The starting design is an antibody Fv directed at a DUF982 domain-containing protein from Rhizobium.

Target sequence: MSAIGWLVVLVERNQAVYIIASAEDALDLLFSDWPVNSGLPFILAMEACGGAATGAVTEEEAQFAFLAAAMDARVPFDFPK

Starting design: VH: QVQLVQSGAEVKKPGSSVKVSCKASGGASTIPNLSWVRQAPGQGLEWMGWINAGDGGTNYAQKFQGRVIITADESSNTAYMELNSLKSEDTAVYYCAKWVNKYAELEGELVNERIMIWGQGTMVTVSS VL: DIVLTQTPLSLPVSLGDQASISCRSSQSLDDGYPPNPLHWYLQKPGQSPKLLIYKVSRRASGVPDRFSGSGSGTDFTLKISRVEAEDLGVYFCSQTDYDRRMTFGAGTKLELK

Backbone model:
């Protein structure tokens, strides 16, 4: 079950698939297993996902920032059906 | 499950350098974000720095800036911590550590868990 | 840098006692963006540290429910409802900021009276 406003996303990292159902899930992945540690899309995703975790930003806004960071870092993702 | 296995104990003279390795094995995870922490005998834990193996980026604690070099080799899933200009005060156990994510089922629901895993430690003794 | 101050530094107990360990940070851990998570570790003699509690109150896998964490802002507490022999060792609080820099408290030694 995903957070309201967050569509479940499947993210591939290092031959593993991660189920990202919330900004908190995204923040944990950005924090521990992301391929870059700098650049504007990464920083904005960290801030937005952190803001959603505290309620300062919507989950939908955080997902947009997270997916932008994934595209920038060339991290593959897909939506389950 | 992911394990971190470190190189063996070392005895060094003052002024020399040491390079400790940390190899990740098991599971699908690599070592994209890995920290080094040391503990002098009878003392607390002291963070030294981290590396992202994906882009080679590092971040070092101020105390070690200029003396520590952390590197990684993605092809072997191994990170290295090199500490230069060793002094007797550098006698410590050196640990590598990383966060991993683990999915678990609890009462029929899938939950995310984060686990901090630590290597077994590498004793480095600096003596004249 | 954030300083974590643990009290007490030594906590003598009898088995079955309740134990309570405090960690106070020099800055609020709620004010960061994202906020800085607070974690607890146990280190038994001759072993590497082992995660007990992450993100203030979440028990790591395999950690018994007699361990609980709470707190916010600058004040955090680890409680053990009934101390068992396997719980003896040194407890550390730790925080990690979003630059993944870590700091640790000095530790609290839980030991038999």
């Amino acid at each position: 079950m995903s957070a309201i406003g967050w569509l479940v996303v499947l993210v591939e990292r290092n031959q593993a698939v991660y189920i990202i159902a919330s900004a908190e899930d995204a923040l944990d992945l950005l924090f521990s297993d992301w391929p870059v540690n700098s650049g504007l899309p990464f920083i904005l995703a960290m801030e937005a996902c952190g803001g959603a975790a505290t309620g300062a930003v919507t989950e939908e806004e955080a997902q947009f920032a997270f997916l932008a960071a994934a595209m920038d870092a060339r991290v593959p993702f897909d939506f389950p059906k | 499950q992911v394990q971190l296995v470190q190189s063996g104990a070392e005895v060094k003279k003052p002024g020399s350098s040491v390079k400790v390795s940390c190899k990740a094995s098991g599971g699908a995870s690599t070592i994209p974000n890995l920290s080094w922490v040391r503990q002098a005998p009878g003392q607390g834990l002291e963070w030294m720095g981290w590396i992202n193996a994906g882009d080679g980026g590092t971040n070092y604690a101020q105390k070690f800036q200029g003396r520590v070099i952390i590197t990684a080799d993605e092809s072997s899933n191994t990170a290295y911590m090199e500490l230069n200009s060793l002094k007797s005060e550098d006698t410590a156990v050196y640990y590598c550590a990383k966060w991993v994510n683990k999915y678990a089922e609890l009462e029929g629901e899938l939950v995310n868990e984060r686990i901090m895993i630590w290597g077994q430690g590498t004793m480095v003794t600096v003596s004249s | 840098d954030i300083v974590l101050t643990q009290t007490p530094l030594s906590l003598p107990v009898s088995l079955g006692d309740q134990a309570s360990i405090s960690c106070r940070s020099s800055q609020s851990l709620d004010d960061g963006y994202p906020p800085n998570p607070l974690h607890w570790y146990l280190q038994k003699p001759g072993q590497s540290p082992k995660l007990l509690i992450y993100k203030v109150s979440r028990r790591a896998s395999g950690v018994p429910d007699r361990f609980s964490g709470s707190g916010s802002g600058t004040d955090f507490t680890l409680k053990i409802s009934r101390v068992e022999a396997e719980d003896l060792g040194v407890y550390f609080c730790s925080q990690t900021d979003y630059d993944r820099r870590m700091t640790f408290g000095a530790g609290t030694k839980l030991e038999l009276k």

Binder residues carry H: (heavy) or L: (light), target residues have no prefix, and numbering is sequential along each chain. All structures and binding changes come from computed predictions of each variant's interface, not from measurements.

CDR-H1 lies against N14, A16, S32 and D33, while CDR-H2 follows the target loop from W34 to N37. CDR-H3 covers strand residues Y18 and I19 and forms salt bridges with D28 and D33. The light chain faces mainly helices: L:K55 and L:R58 pair with acidic E24, and CDR-L1 and CDR-L3 rest on a surface that includes L27, F31 and M46.

## Round 1

H:N52->V + H:D55->M alters CDR-H2. H:N52 hydrogen-bonds to N37 and the W34 backbone, while H:D55 touches V36 and bonds to the backbone of P35 and N37. The mutant is classified as strongly affinity-reducing in the prediction. No reliable pose emerges, plausibly because nonpolar side chains cannot supply the hydrogen bonds this loop accepts.

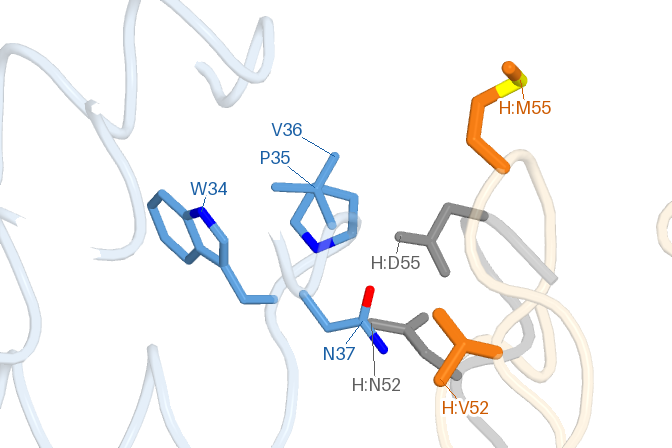
H:N52->V + H:D55->M beside W34, P35, V36 and N37, with old side chains gray, new ones orange and target residues blue. Throughout, dashed lines are the polar contacts of just the one model drawn; the text counts only contacts that most of the models share.

## Round 2

H:P32->Y replaces a CDR-H1 proline resting on D33. The result is predicted to bind more tightly than the starting design and is carried forward. Tyrosine lies against R13, D33, W34 and P35 and hydrogen-bonds to R13, so its larger ring probably covers surface that proline cannot reach.

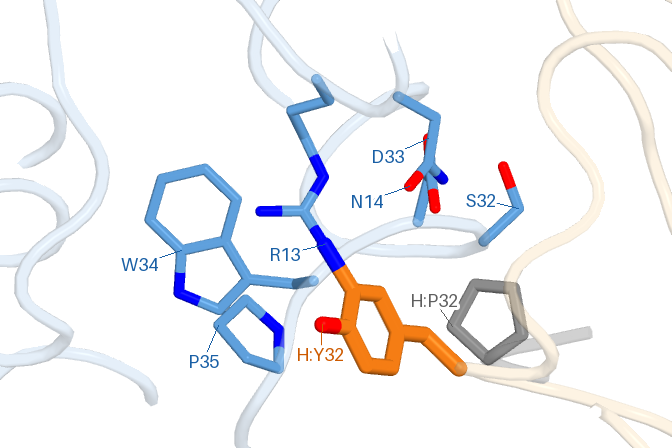
H:P32->Y with R13, D33, W34 and P35.

## Round 3

This round tests H:A28->Y + H:T30->R + H:W99->S + L:Y33->L. H:A28 grazes N14 and Y18, H:T30 hydrogen-bonds to N14, H:W99 contacts S32, and L:Y33 contacts E47 and G50. The set seems to hurt modelled binding badly, leaving no dependable pose. Crowding near N14 or the loss of two aromatic side chains could be responsible.

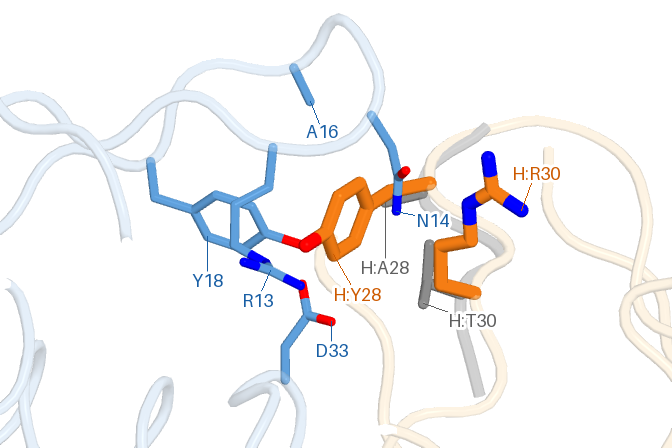
H:A28->Y + H:T30->R near N14 and Y18, overlaid on the earlier pose.

## Round 4

L:T96->N changes a CDR-L3 residue touching F31. Predicted binding holds about level, and the mutation is not kept. Asparagine makes no stable contact, and H:Y32 loses its bond to R13, but a new hydrogen bond from H:N33 to the F31 backbone may compensate.

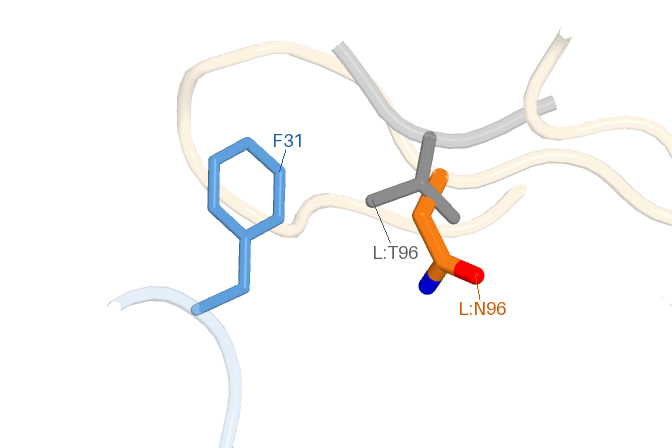
L:T96->N beside F31.

## Round 5

H:G54->L adds a side chain where CDR-H2 only brushes P35. The variant is expected to lose much of its affinity and cannot be placed reliably. Leucine may crowd P35, or the turn between H:N52 and H:D55 may need glycine's backbone freedom.

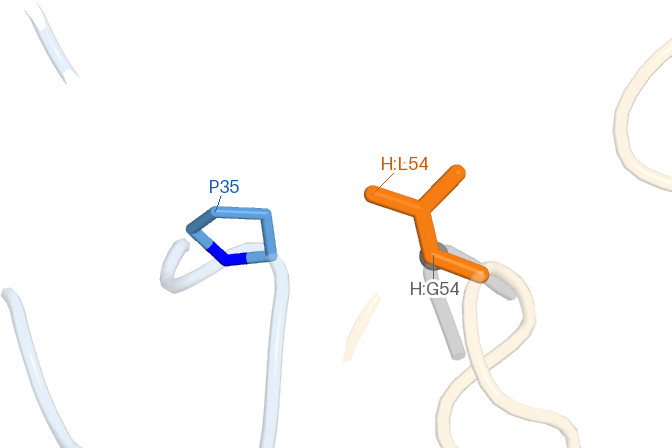
H:G54->L beside P35.

## Round 6

L:P35->D + L:R100->G replaces a proline on A53 and an arginine lying across F31, N37 and F42. The pair severely compromises predicted affinity, and the pose becomes uncertain. Glycine cannot reproduce arginine's long packing surface, and losing proline may loosen CDR-L1, but the effects are not separated.

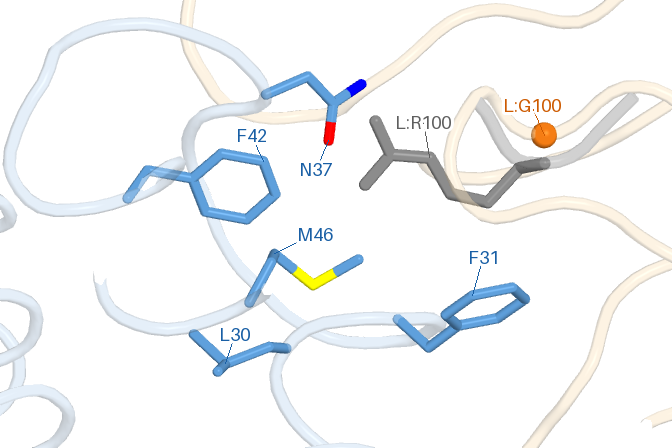
L:R100->G near F31, N37 and F42, overlaid on the earlier pose.

## Round 7

In H:T30->N + H:N112->R, the original threonine hydrogen-bonds to N14, and the original asparagine to D25 and the I19 backbone. The prediction classes the mutant as affinity-enhancing, and both mutations are kept. H:N30 now bonds to D33, while H:R112 forms salt bridges with D25 and D28, although H:Y32 loses R13. A positive charge suits this acidic helix and is a plausible contributor, though neither mutation is tested alone.

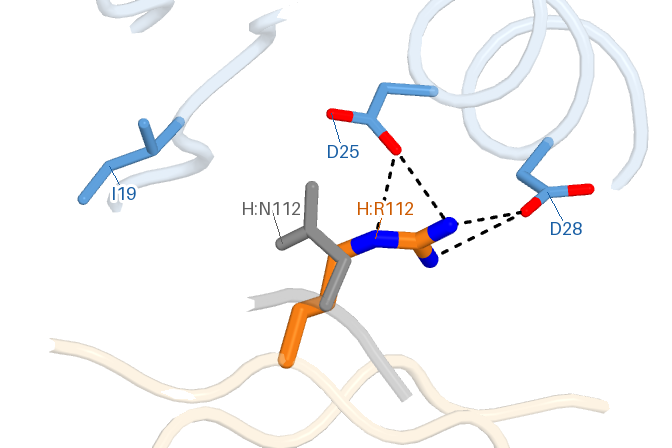
H:N112->R with I19, D25 and D28.

## Round 8

Next is H:W99->I + H:N101->M + L:Y33->R + L:Y98->M. H:W99 skims S32, H:N101 touches Y18 and bonds to D33, L:Y33 has no stable contact, and L:Y98 rests on M46. The result is a far looser predicted binder than the best design so far, with no trustworthy pose. Removing three aromatic side chains together may disturb the shape of the loops.

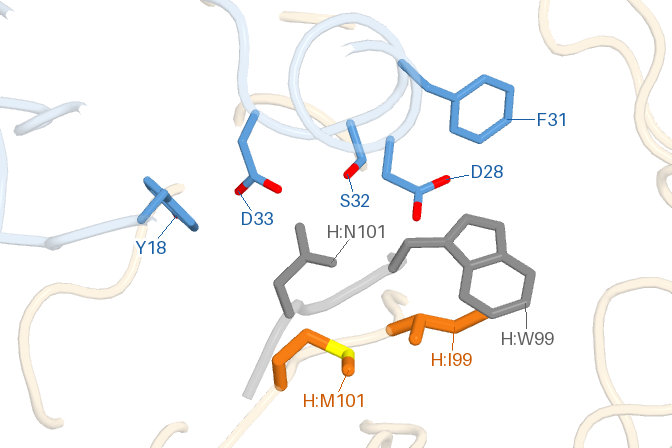
H:W99->I + H:N101->M near Y18, S32 and D33, overlaid on the earlier pose.

## Round 9

The mutations are H:N30->D + H:Y103->R + H:R112->K + L:Y98->H. Beforehand, H:N30 bonds to D33, H:Y103 covers Y18 and I19, H:R112 pairs with D25 and D28, and L:Y98 touches M46. The set seems binding-neutral in the prediction and is not adopted.

H:K112 and L:H98 make no lasting contact. However, H:D30 gains a salt bridge with R13 and a bond to N14, despite the nearby like charge of D33, and H:R103 engages A16 and Y18. Gains on the strands may offset losses on the helices.

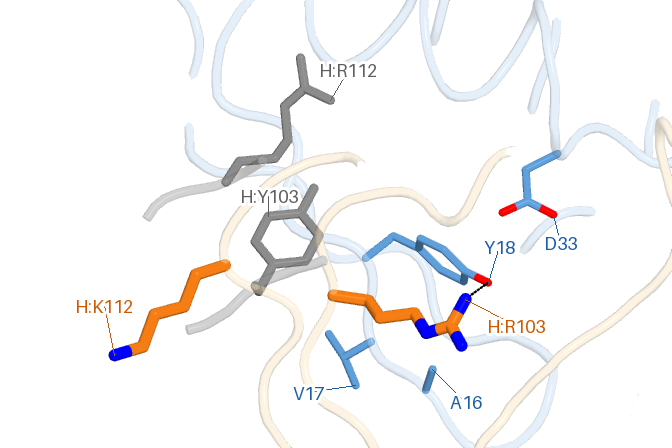
H:Y103->R + H:R112->K with A16, V17 and Y18, the earlier binder overlaid on the new pose.

## Round 10

H:A28->G + H:D55->L + L:P35->H + L:R100->S spans both chains. H:A28 touches A16, H:D55 holds P35 through N37, L:P35 has no stable contact, and L:R100 lies on F31 and F42. Computed binding worsens sharply, and no pose is well defined. The changes at H:D55 and L:R100 are the likelier causes, since both remove well-engaged side chains.

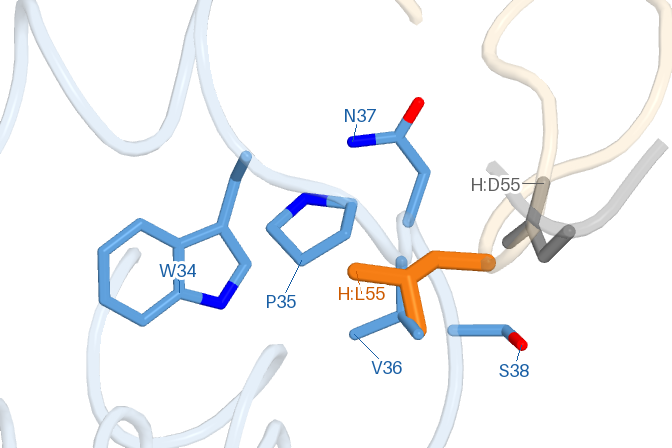
H:D55->L near P35, V36 and N37, overlaid on the earlier pose.

## Round 11

This round combines H:G27->S + H:Y32->E + H:K98->L + L:Y33->L. H:Y32 covers D33 through P35, H:G27 and H:K98 lightly touch N14 and D33 respectively, and L:Y33 lacks a regular partner. The variant is expected to lose affinity heavily, and its placement is unresolved. Adding an acid while removing a base near D33 probably creates repulsion, on top of the lost ring packing.

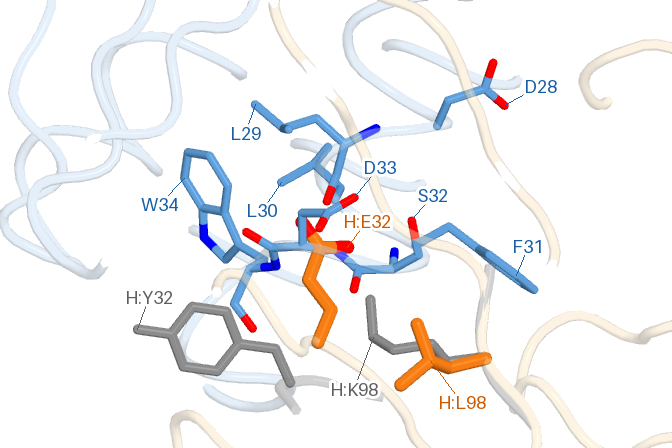
H:Y32->E + H:K98->L near S32, D33 and W34, overlaid on the earlier pose.

## Round 12

H:N52->Q + H:D55->E + L:Y33->F + L:Y98->S lengthens both residues bonded to the W34–N37 loop, and replaces the unengaged L:Y33 and the tyrosine on M46. The combination greatly compromises predicted affinity.

The pose shifts: H:Q52 disengages, H:E55 keeps only the backbone bond to P35, and H:Y32 leaves D33 and W34. L:F33 meets L27 and M46, while L:S98 just reaches F31. The target loop may therefore be sensitive to side-chain length as well as polarity.

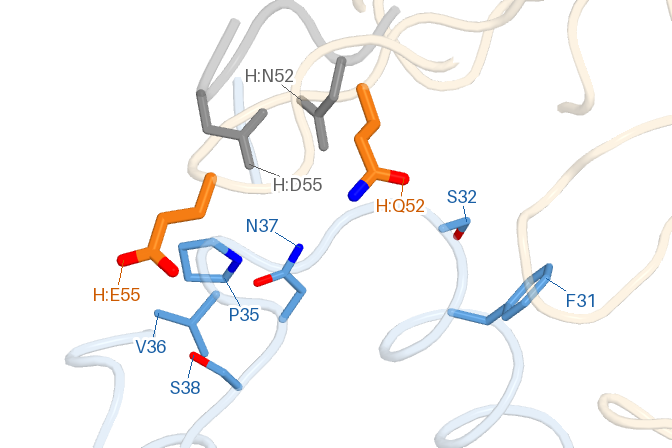
H:N52->Q + H:D55->E near P35, V36 and N37, the earlier binder overlaid on the new pose.

## Round 13

The mutant is H:A28->G + H:N101->T + L:D30->E + L:T96->H. H:A28 touches A16, H:N101 contacts Y18 and D33, L:D30 has no stable contact, and L:T96 rests on F31. Its computed classification is affinity-enhancing, and all four mutations are kept.

H:G28 merely grazes the target, H:T101 retains Y18 but not D33, L:E30 stays unengaged, and L:H96 remains on F31. These contacts do not explain the gain. It may be indirect, as L:Y33 now bonds to the L27 backbone, L:P34 reaches A53 and H:N30 settles against D33.

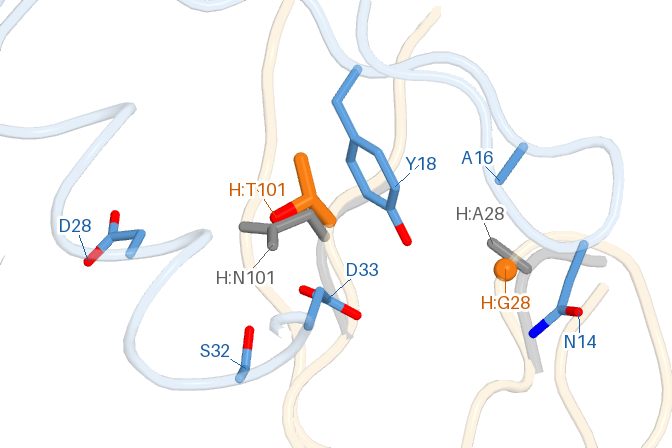
H:A28->G + H:N101->T with A16, Y18 and D33.

## Round 14

Under evaluation is H:D55->E + H:L110->F + L:Y98->K + L:R100->K. H:D55 holds P35 through N37, H:L110 brushes I19, L:Y98 skirts L27, M46 and G50, and L:R100 lies on F31 and N37. The result is predicted to bind far more loosely than the best design so far.

H:F110 sits on I19 and L:K98 makes no stable contact. H:E55 keeps P35 and L:K100 keeps F31, but both lose N37, and the H:N52 bond to N37 also breaks. That weakened hold, along with a lost salt bridge from H:K98 to D33, may explain the drop.

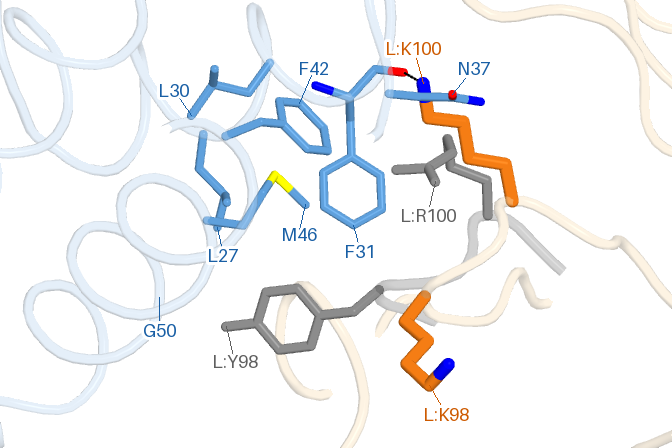
L:Y98->K + L:R100->K with F31, N37 and M46.

## Round 15

This round tests H:D55->P + H:Y103->I + L:P34->K + L:Y98->K. H:D55 grips the target loop, H:Y103 covers Y18 and I19, L:P34 nestles among L27, G50, A53 and T54, and L:Y98 sits loosely near M46. The set seems very harmful to modelled binding, and no credible pose results. Proline lacks a backbone NH to donate, and two lysines probably suit the largely nonpolar helical patch poorly.

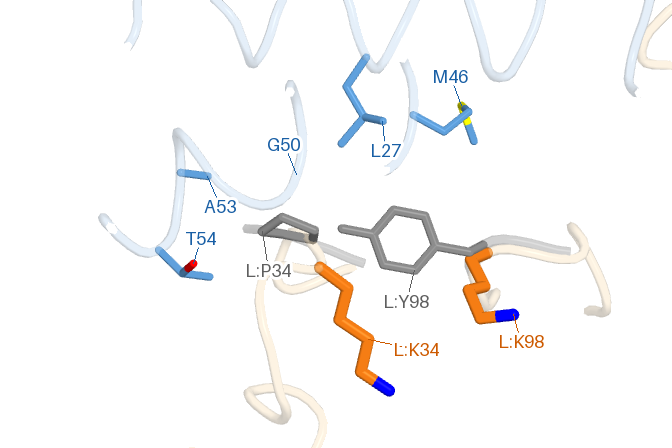
L:P34->K + L:Y98->K near L27, M46 and A53, overlaid on the earlier pose.

## Round 16

L:K55->R + L:Y98->H replaces a lysine bridging E24 and D28 and a tyrosine at the edge of L27, M46 and G50. Predicted binding worsens. L:R55 pairs only with E24, L:H98 has no lasting contact, and L:Y33 trades L27, D28 and F31 for M46 and E47. Lysine may fit between the two acids better than arginine, although the histidine could also contribute.

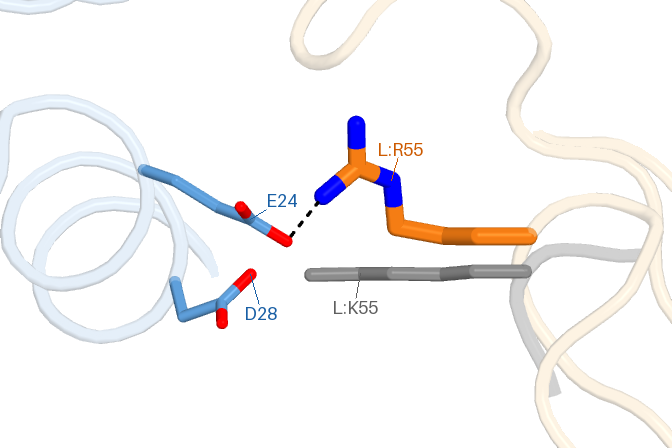
L:K55->R with E24 and D28.

## Round 17

The mutations are H:N52->T + H:Y103->L + H:R112->P + L:K55->E. H:N52 bonds to W34 and N37, H:Y103 covers Y18 and I19, and H:R112 and L:K55 between them pair with E24, D25 and D28. The variant is expected to lose a great deal of affinity and has no reliable pose. Removing two positive charges and adding a negative one likely repels the acidic helix, though the other changes may matter too.

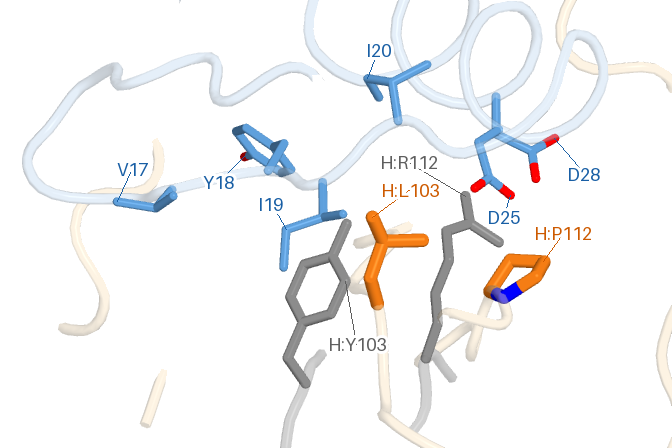
H:Y103->L + H:R112->P near Y18, I19, D25 and D28, overlaid on the earlier pose.

## The resulting design

The best design overall comes from round 13 and is predicted to bind far better than the start, with a confidently modelled interface. It carries H:A28->G + H:T30->N + H:P32->Y + H:N101->T + H:N112->R + L:D30->E + L:T96->H.

Final design: VH: QVQLVQSGAEVKKPGSSVKVSCKASGGGSNIYNLSWVRQAPGQGLEWMGWINAGDGGTNYAQKFQGRVIITADESSNTAYMELNSLKSEDTAVYYCAKWVTKYAELEGELVRERIMIWGQGTMVTVSS VL: DIVLTQTPLSLPVSLGDQASISCRSSQSLEDGYPPNPLHWYLQKPGQSPKLLIYKVSRRASGVPDRFSGSGSGTDFTLKISRVEAEDLGVYFCSQHDYDRRMTFGAGTKLELK

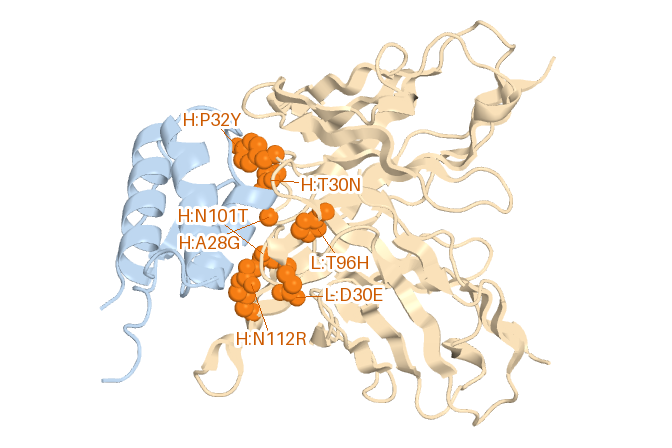
The final complex, with the target pale blue, the binder pale orange and side chains that differ from the start as orange spheres.

Along the target's D33–N37 loop, the predictions favor an aromatic ring at H:32, the only gain traced to a single mutation, and glycine at H:54. They also favor short polar side chains at H:N52 and H:D55. Every variant altering either fares far worse, although each carries other mutations.

The target's acids call for positive partners: L:K55 and L:R58 at E24, H:R112 at D25, H:R114 at D28 and H:K98 at D33. Packing completes the interface, with H:Y103 on Y18 and I19, L:P34 on the patch around L27, and H:W99, L:Y33, L:H96 and L:R100 around F31.

The predictions argue against bulk in the CDR-H2 turn, stripping positive charge from beside the acids, and lysines facing the nonpolar patch. Even conservative swaps at H:N52, H:D55, L:K55 and L:R100 appear only in variants with weaker predicted binding, suggesting that this target needs the right reach and shape as well as the right charge.